# Sequence changes in a minibinder against a polyketide cyclase / dehydrase and lipid transport protein

The target is a polyketide cyclase / dehydrase and lipid transport protein from Alphaproteobacteria, possibly a single domain of it.

Target sequence: MEVYEQRVISGNIEGVWRIATDVNSWPEWDPHEEAGEIFGPFKEGTHAYSKPRGGPGANWTLTEVTENQSWSLINPMRIGTLKVENRYTSLPDSQVLCEKTMQVSGWVLVSLFKLHFEAETRKDMQATWVALEERLTNQKAKSVGLVSEVDVN

Starting binder sequence: SRLDTFKKIFKRVKKSDDPNDVILLALYIVSALGDKYKKEFKKVREKNNDDKKEIVKYLRKILKEQ

Predicted structure:
Amino acid sequence: MEVYEQRVISGNIEGVWRIATDVNSWPEWDPHEEAGEIFGPFKEGTHAYSKPRGGPGANWTLTEVTENQSWSLINPMRIGTLKVENRYTSLPDSQVLCEKTMQVSGWVLVSLFKLHFEAETRKDMQATWVALEERLTNQKAKSVGLVSEVDVN
Amino acid sequence: SRLDTFKKIFKRVKKSDDPNDVILLALYIVSALGDKYKKEFKKVREKNNDDKKEIVKYLRKILKEQ
């Protein structure tokens, strides 16, 4: 089973990459992440932990990292396997195409996604990119003194 | 049958010492049974802070109703 979402956001690809791959800071800006922790450098083979709001925590491993382009992870579970790819493409006019592909395998996990998780997961992916765009915009405005840190989520 | 599958999954819930397995396998059963059971299970989780004994108790109750 595959879940695919995309969004074009305003920003530069290096800024998007920096925010998206800073796992430890995810709870500061991503409305759907309660915890994030990476146990080493952001490279293939590094283990990480994250906990989505309202869901169980997940331990996952980076399986591919191409700086400013893509990163992928695997979460092997007893009920199936989750593989996720994130891809970023620079567009004209200071825009970035963000793509996320989620590959779900194992009949129990696939059934659970179809019955329970899929619709909320698609919504959360879109909300995450909106929040990422806002954090990037606020970091730029803060560097030039346009907004206070209190107004930033 | 679908009920036989649920009984096998329920056995796995009872034997599992992994809280994530308990929650995800229970979610599979209640989601397959329908929105009524999903909503009830959400209340069971919130009231009991995801306690395994309470999850097992709820699953046993609803499987007997099938």

All structures and outcomes below were computed rather than measured, with each design assessed at its predicted binding interface.

## 1. N20A + E46K

Binder N20, in helix 2, lay against target P56 and hydrogen-bonded to the backbone of target G57; binder E46, in helix 3, had no lasting contact. Predicted binding was greatly improved, and the variant became the parent sequence, meaning the best design so far.

The binder repositioned, with A20 meeting target P56 and A58, while K46 stayed clear. Binder I9 reached target W107 and binder R12 gained hydrogen bonds with target R78, although binder L27 lost target H116. A small alanine may let helix 2 settle against the P56 loop, but neither change was tested alone.

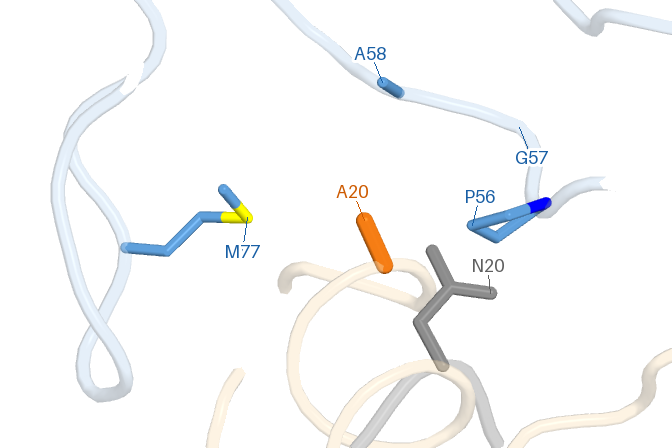
N20A beside target P56, G57, A58 and M77, with the old side chain gray, the new one orange and target residues blue. Here and below, any dashes link polar atoms that lie close in one sampled model; the text follows the consensus of the predictions, so the two can differ.

## 2. S16D + L25V

Binder loop residue S16 rested against target R78, and L25 in helix 2 grazed target I79. The variant scored far below the parent sequence and was dropped. It could not be placed reliably, so the cause is unclear, but adding an acid near the arginine did not ensure a gain.

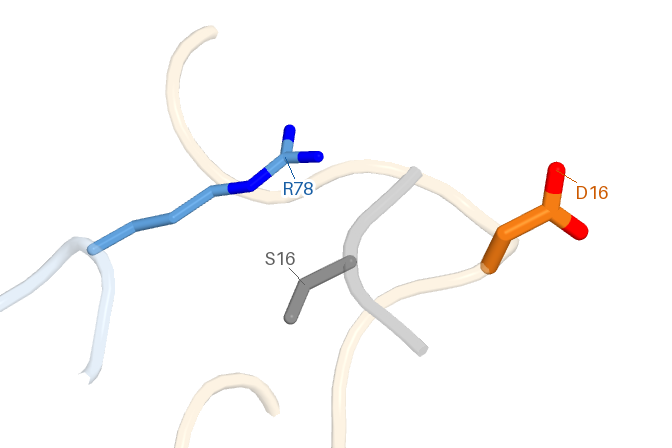
S16D, overlaid on the parent pose, near target R78.

## 3. K42E

Binder K42, in helix 3, made no persistent target contact. Computed binding went down, and lysine was kept.

E42 also stayed off the target. Elsewhere, binder D17, Y28 and K38 gained interactions with target R78, L115 and H116, respectively. Binder S16 lost target R78, R12 lost its own backbone's hydrogen bond to that arginine, and D21 lost target M77. The charge reversal presumably acted indirectly.

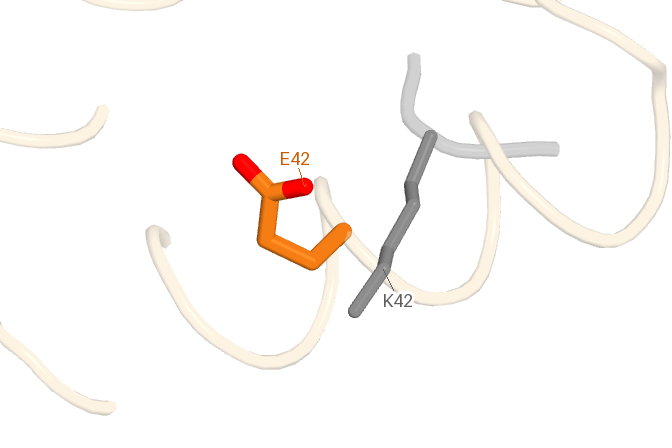
K42E, with no target residue close enough to draw.

## 4. V13E + K15N + A20L

In binder helix 1, V13 brushed target R78 and I79, and K15 brushed R78; A20 sat against target P56 and A58. The predicted effect was strongly negative, and the changes were discarded. No dependable complex emerged. Leucine may have crowded the P56 loop, or glutamate may have disturbed a nonpolar site.

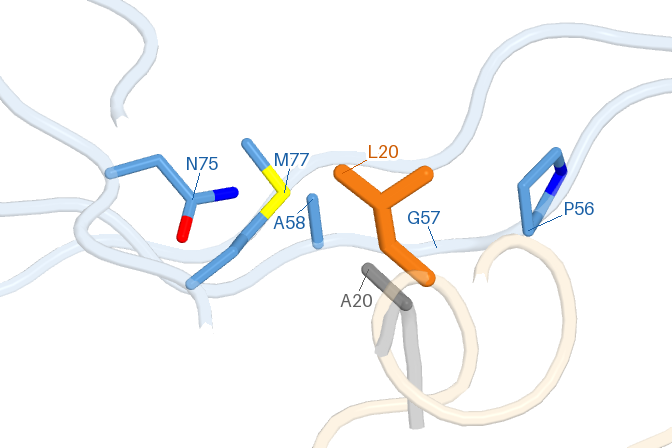
A20L among target P56, G57, A58, N75 and M77.

## 5. D21E + L24Y + L27Q

All three positions lay in binder helix 2. D21 touched target M77 and R78 and hydrogen-bonded to the R78 and I79 backbone. L24 filled a patch of target P56, M77, I79, L112 and F117, while L27 met L112 and F117. Computed binding went up sharply, giving a new parent sequence.

The binder shifted, and its D17, D18 and E21 all formed salt bridges with target R78. Y24 covered the same patch as leucine, and Q27 met target L112 and H116. Binder S16 and the R12 backbone loosened from target R78, and binder Y28 left target V108. The acidic cluster and a broader ring on the hydrophobic patch plausibly outweighed these losses, though this round could not apportion credit.

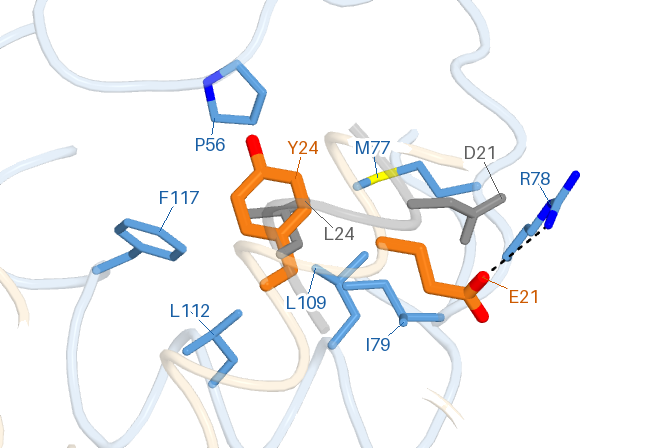
L24Y and D21E with target P56, M77, R78, I79, L109, L112 and F117.

## 6. D18W + S31N

Binder loop residue D18 was salt-bridged to target R78, and S31 in helix 2 skimmed target L115 and H116. Predicted binding was greatly reduced, so the parent sequence stood. The binder's placement was uncertain. Tryptophan could not supply the lost negative charge, a likely cost, although S31N may have contributed.

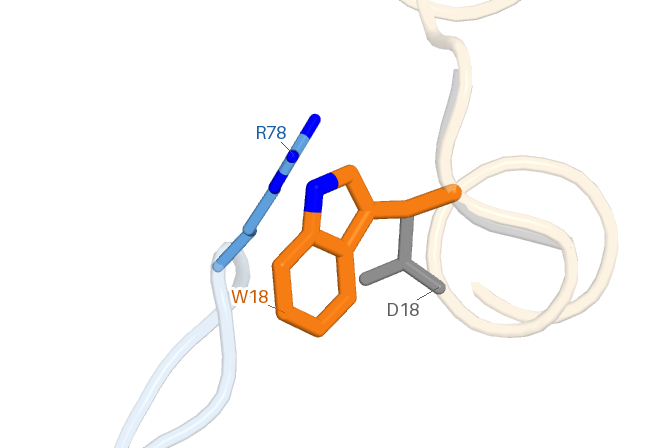
D18W, superimposed on the parent pose, beside target R78.

## 7. D17N + E21F

Binder D17, in the loop, and E21, in helix 2, each formed a salt bridge with target R78. This pair scored far below the parent sequence and was not kept. No credible binding arrangement was found, probably because neither replacement could balance the arginine's charge.

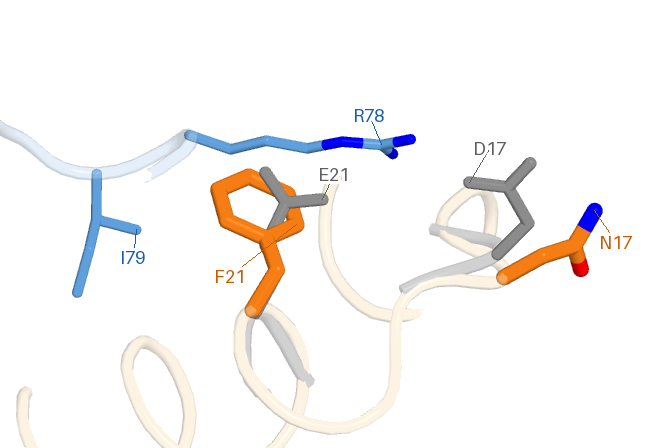
E21F and D17N, overlaid on the parent pose, near target R78 and I79.

## 8. D17S + D18Q + Y24F

The binder's loop aspartates both paired with target R78, while Y24 covered the hydrophobic patch. Computed binding fell steeply, and all three changes were rejected. The complex was poorly defined. Neutralizing the loop was a plausible cause, leaving the value of the tyrosine hydroxyl unresolved.

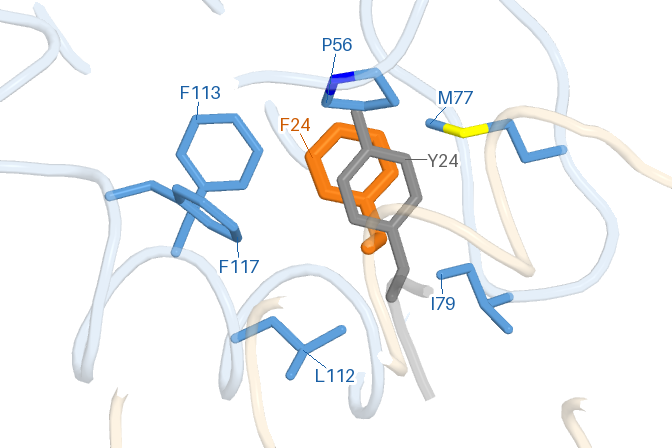
Y24F among target P56, M77, I79, L112, F113 and F117.

## 9. I9L

Binder I9, in helix 1, lay against target W107. The predicted effect was positive, and I9L joined the parent sequence. L9 touched the same tryptophan, so contacts alone did not explain the gain. Leucine may fit the indole ring better, and it generally favors helices more than the β-branched isoleucine does.

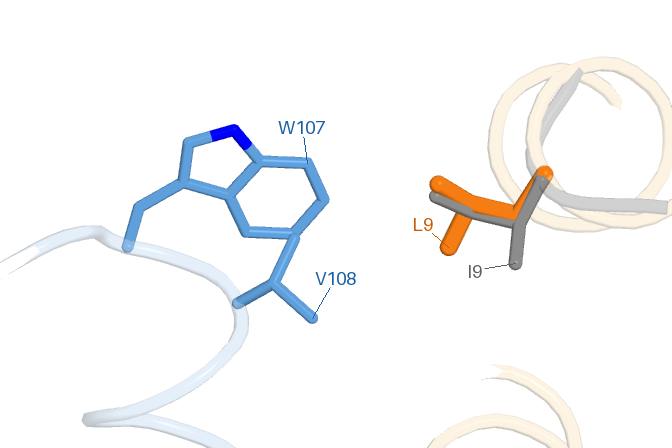
I9L next to target W107 and V108.

## 10. K8L + E21D + Y24L

Binder K8, in helix 1, had no stable target contact; E21 paired with target R78, and Y24 occupied the hydrophobic patch. The combination scored far below the parent sequence and was set aside. Its position on the target was unresolved. Shrinking both interface side chains may have loosened the fit, with K8L's share unknown from this round.

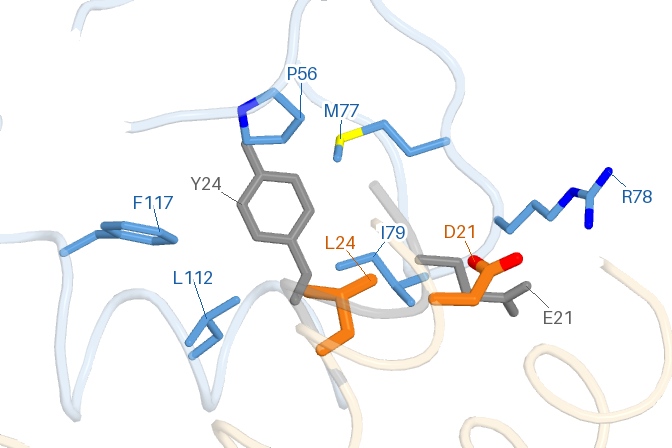
Y24L and E21D, placed on the parent pose, with target P56, M77, R78, I79, L112 and F117.

## 11. E21D

Binder E21 leaned on target R78 and formed a salt bridge with it. Predicted binding was markedly reduced, and glutamate was retained. D21 still touched the arginine but lost the bridge. Aspartate had made that bridge in the starting design, so the shifted binder apparently needed glutamate's extra methylene to reach.

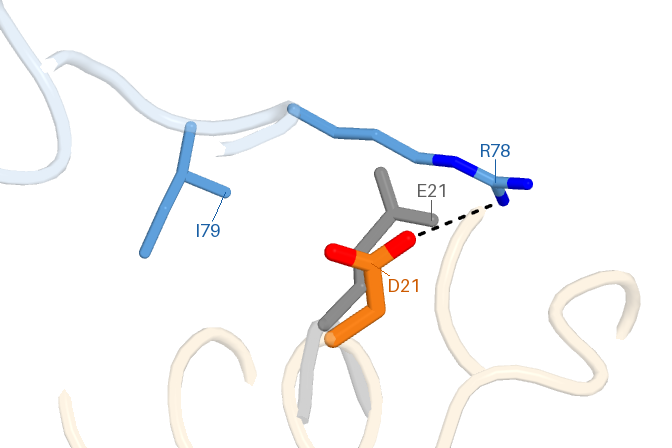
E21D beside target R78 and I79.

## 12. K8L + S16D + Y24L

Binder K8 had no regular target partner, S16 only grazed target R78, and Y24 spanned the hydrophobic patch. The predicted effect was strongly negative, leaving the parent sequence in place. Without a trustworthy model of the complex, the loss could not be traced to any one change.

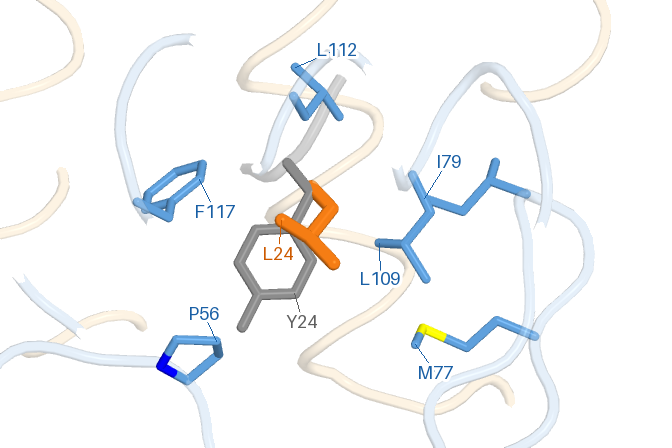
Y24L with target P56, M77, I79, L109, L112 and F117.

## 13. R12A + Y24L + N48H

Binder R12, in helix 1, hydrogen-bonded to the backbone of target R78. Y24 lay on the hydrophobic patch, and N48 in helix 3 had no sustained contact. Computed binding went down substantially, and nothing was carried forward. The binder found no convincing position. Alanine lacked a side-chain hydrogen-bond donor, which may have compounded the loss of the tyrosine ring.

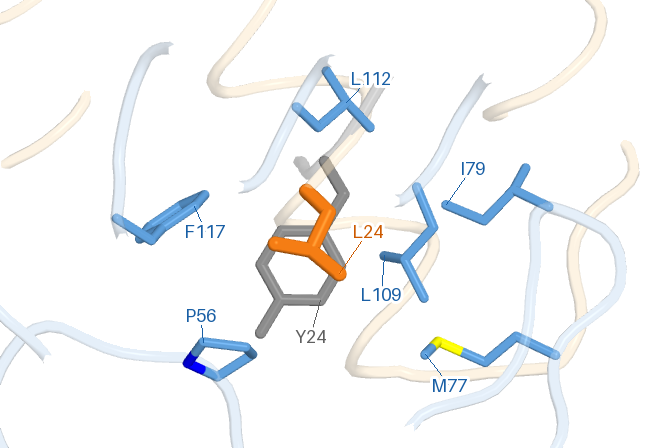
Y24L surrounded by target P56, M77, I79, L109, L112 and F117.

## 14. E21R + Y24K

Binder E21 offset the charge of target R78, and Y24 lay across nonpolar target side chains. The variant scored far below the parent sequence and was discarded. Its docking was unreliable. R21 would likely repel the target arginine, while K24 would bring a charge into a hydrophobic site.

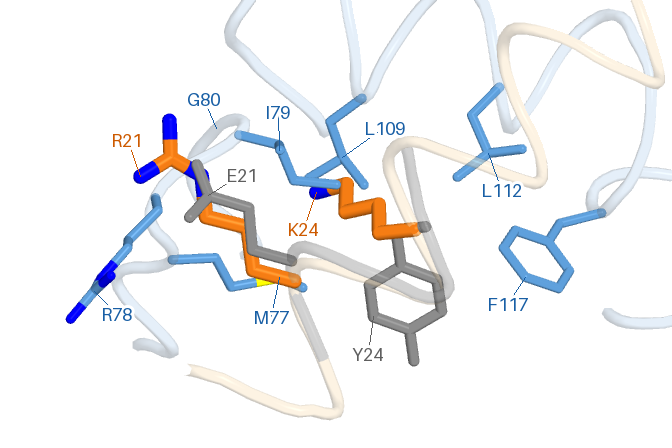
Y24K and E21R, overlaid on the parent pose, with target M77, R78, I79, G80, L109, L112 and F117.

## 15. Y24L

Binder Y24 contacted target P56, M77, I79, L112 and F117. Predicted binding was reduced, so tyrosine stayed. L24 lost M77 but kept the rest, suggesting that the larger ring covered the patch more fully in this background. The drop was milder than in rounds 10, 12 and 13, implying that the accompanying changes there did additional harm.

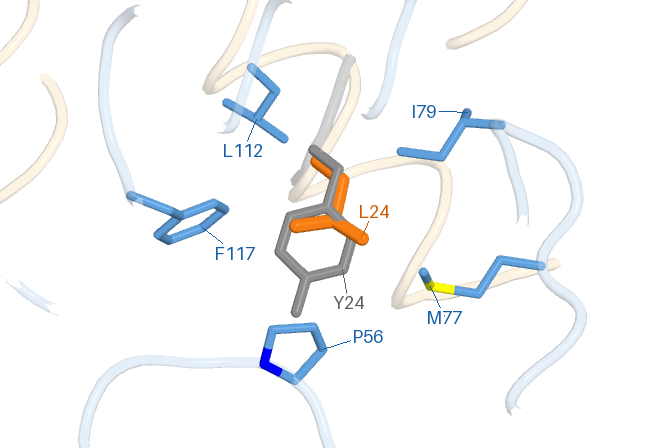
Y24L against target P56, M77, I79, L112 and F117.

## 16. S16D + Y24L

Binder S16 lay at the fringe of target R78, and Y24 sat on the hydrophobic patch. The predicted effect was strongly negative, and the pair was rejected.

D16 made no lasting contact, and L24 lacked target P56 and M77. The binder moved: its D18 left target R78 to hydrogen-bond with target N59, its P19 met target G57, and its Y28 lost target S111. Since Y24L alone cost less, D16 appeared to disrupt the acidic loop, perhaps by repelling the neighboring aspartates.

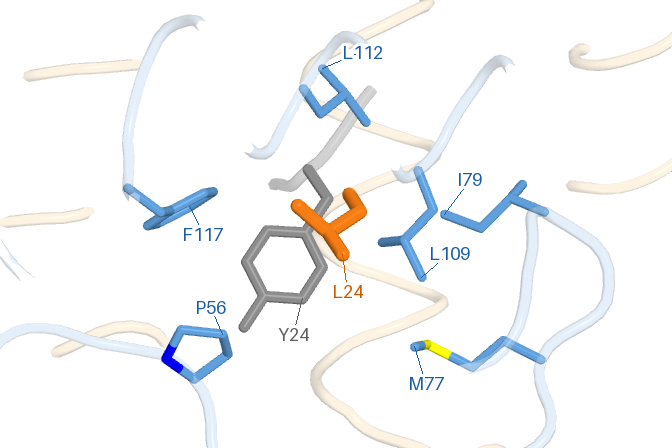
Y24L near target P56, M77, I79, L109, L112 and F117.

## 17. K8L

Binder K8, in helix 1, did not consistently touch the target. Computed binding dropped sharply, and lysine was retained. The complex could not be modelled with confidence, and contacts offered no explanation. An exposed leucine may have favored other arrangements of the helix or binder.

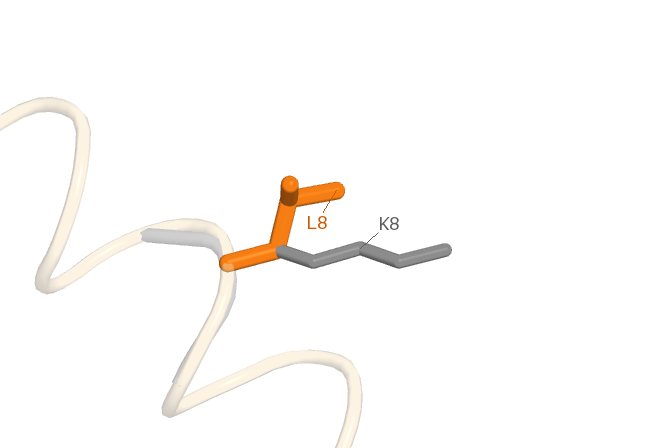
K8L, superimposed on the parent pose, with no target residue near enough to draw.

## 18. D18M

Binder loop residue D18 rested on target R78 and formed a salt bridge with it. The variant scored far below the parent sequence and was not adopted. No well-defined complex resulted. Together with rounds 6 and 8, this single change suggested that position 18 needed its negative charge.

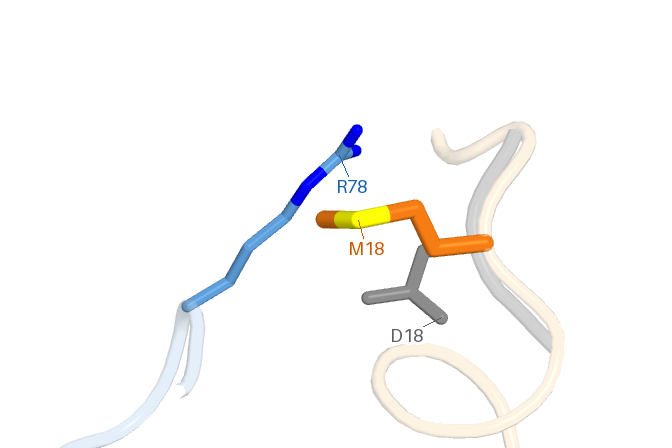
D18M, overlaid on the parent pose, beside target R78.

## Final design and target preferences

The best design came from round 9 and carried I9L + N20A + D21E + L24Y + L27Q + E46K. It scored far above the starting binder, with a confidently predicted interface.

Final binder sequence: SRLDTFKKLFKRVKKSDDPAEVIYLAQYIVSALGDKYKKEFKKVRKKNNDDKKEIVKYLRKILKEQ

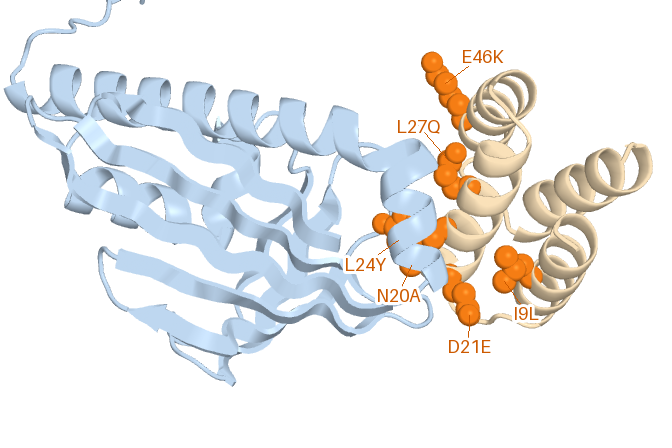
The final complex, with the target pale blue, the binder pale orange and side chains differing from the start as orange spheres.

The predictions favored an acidic cluster around target R78: binder D17, D18 and a long-reaching E21, supported by R12 bonding to the target backbone. They also favored tyrosine over leucine at binder position 24, covering target P56, M77, I79, L112 and F117, and leucine over isoleucine at position 9, against target W107. A small A20 beside target P56 and a polar Q27 beside target L112 and H116 accompanied gains but were never isolated. Binder Y28, never varied, added an aromatic face along target W107, S111, L112 and L115.

The predictions disfavored removing or shortening the cluster's acids, adding another at position 16, and introducing positive charges at positions 21 and 24 together. They also favored keeping binder K8 and K42, even though neither held a steady contact with the target.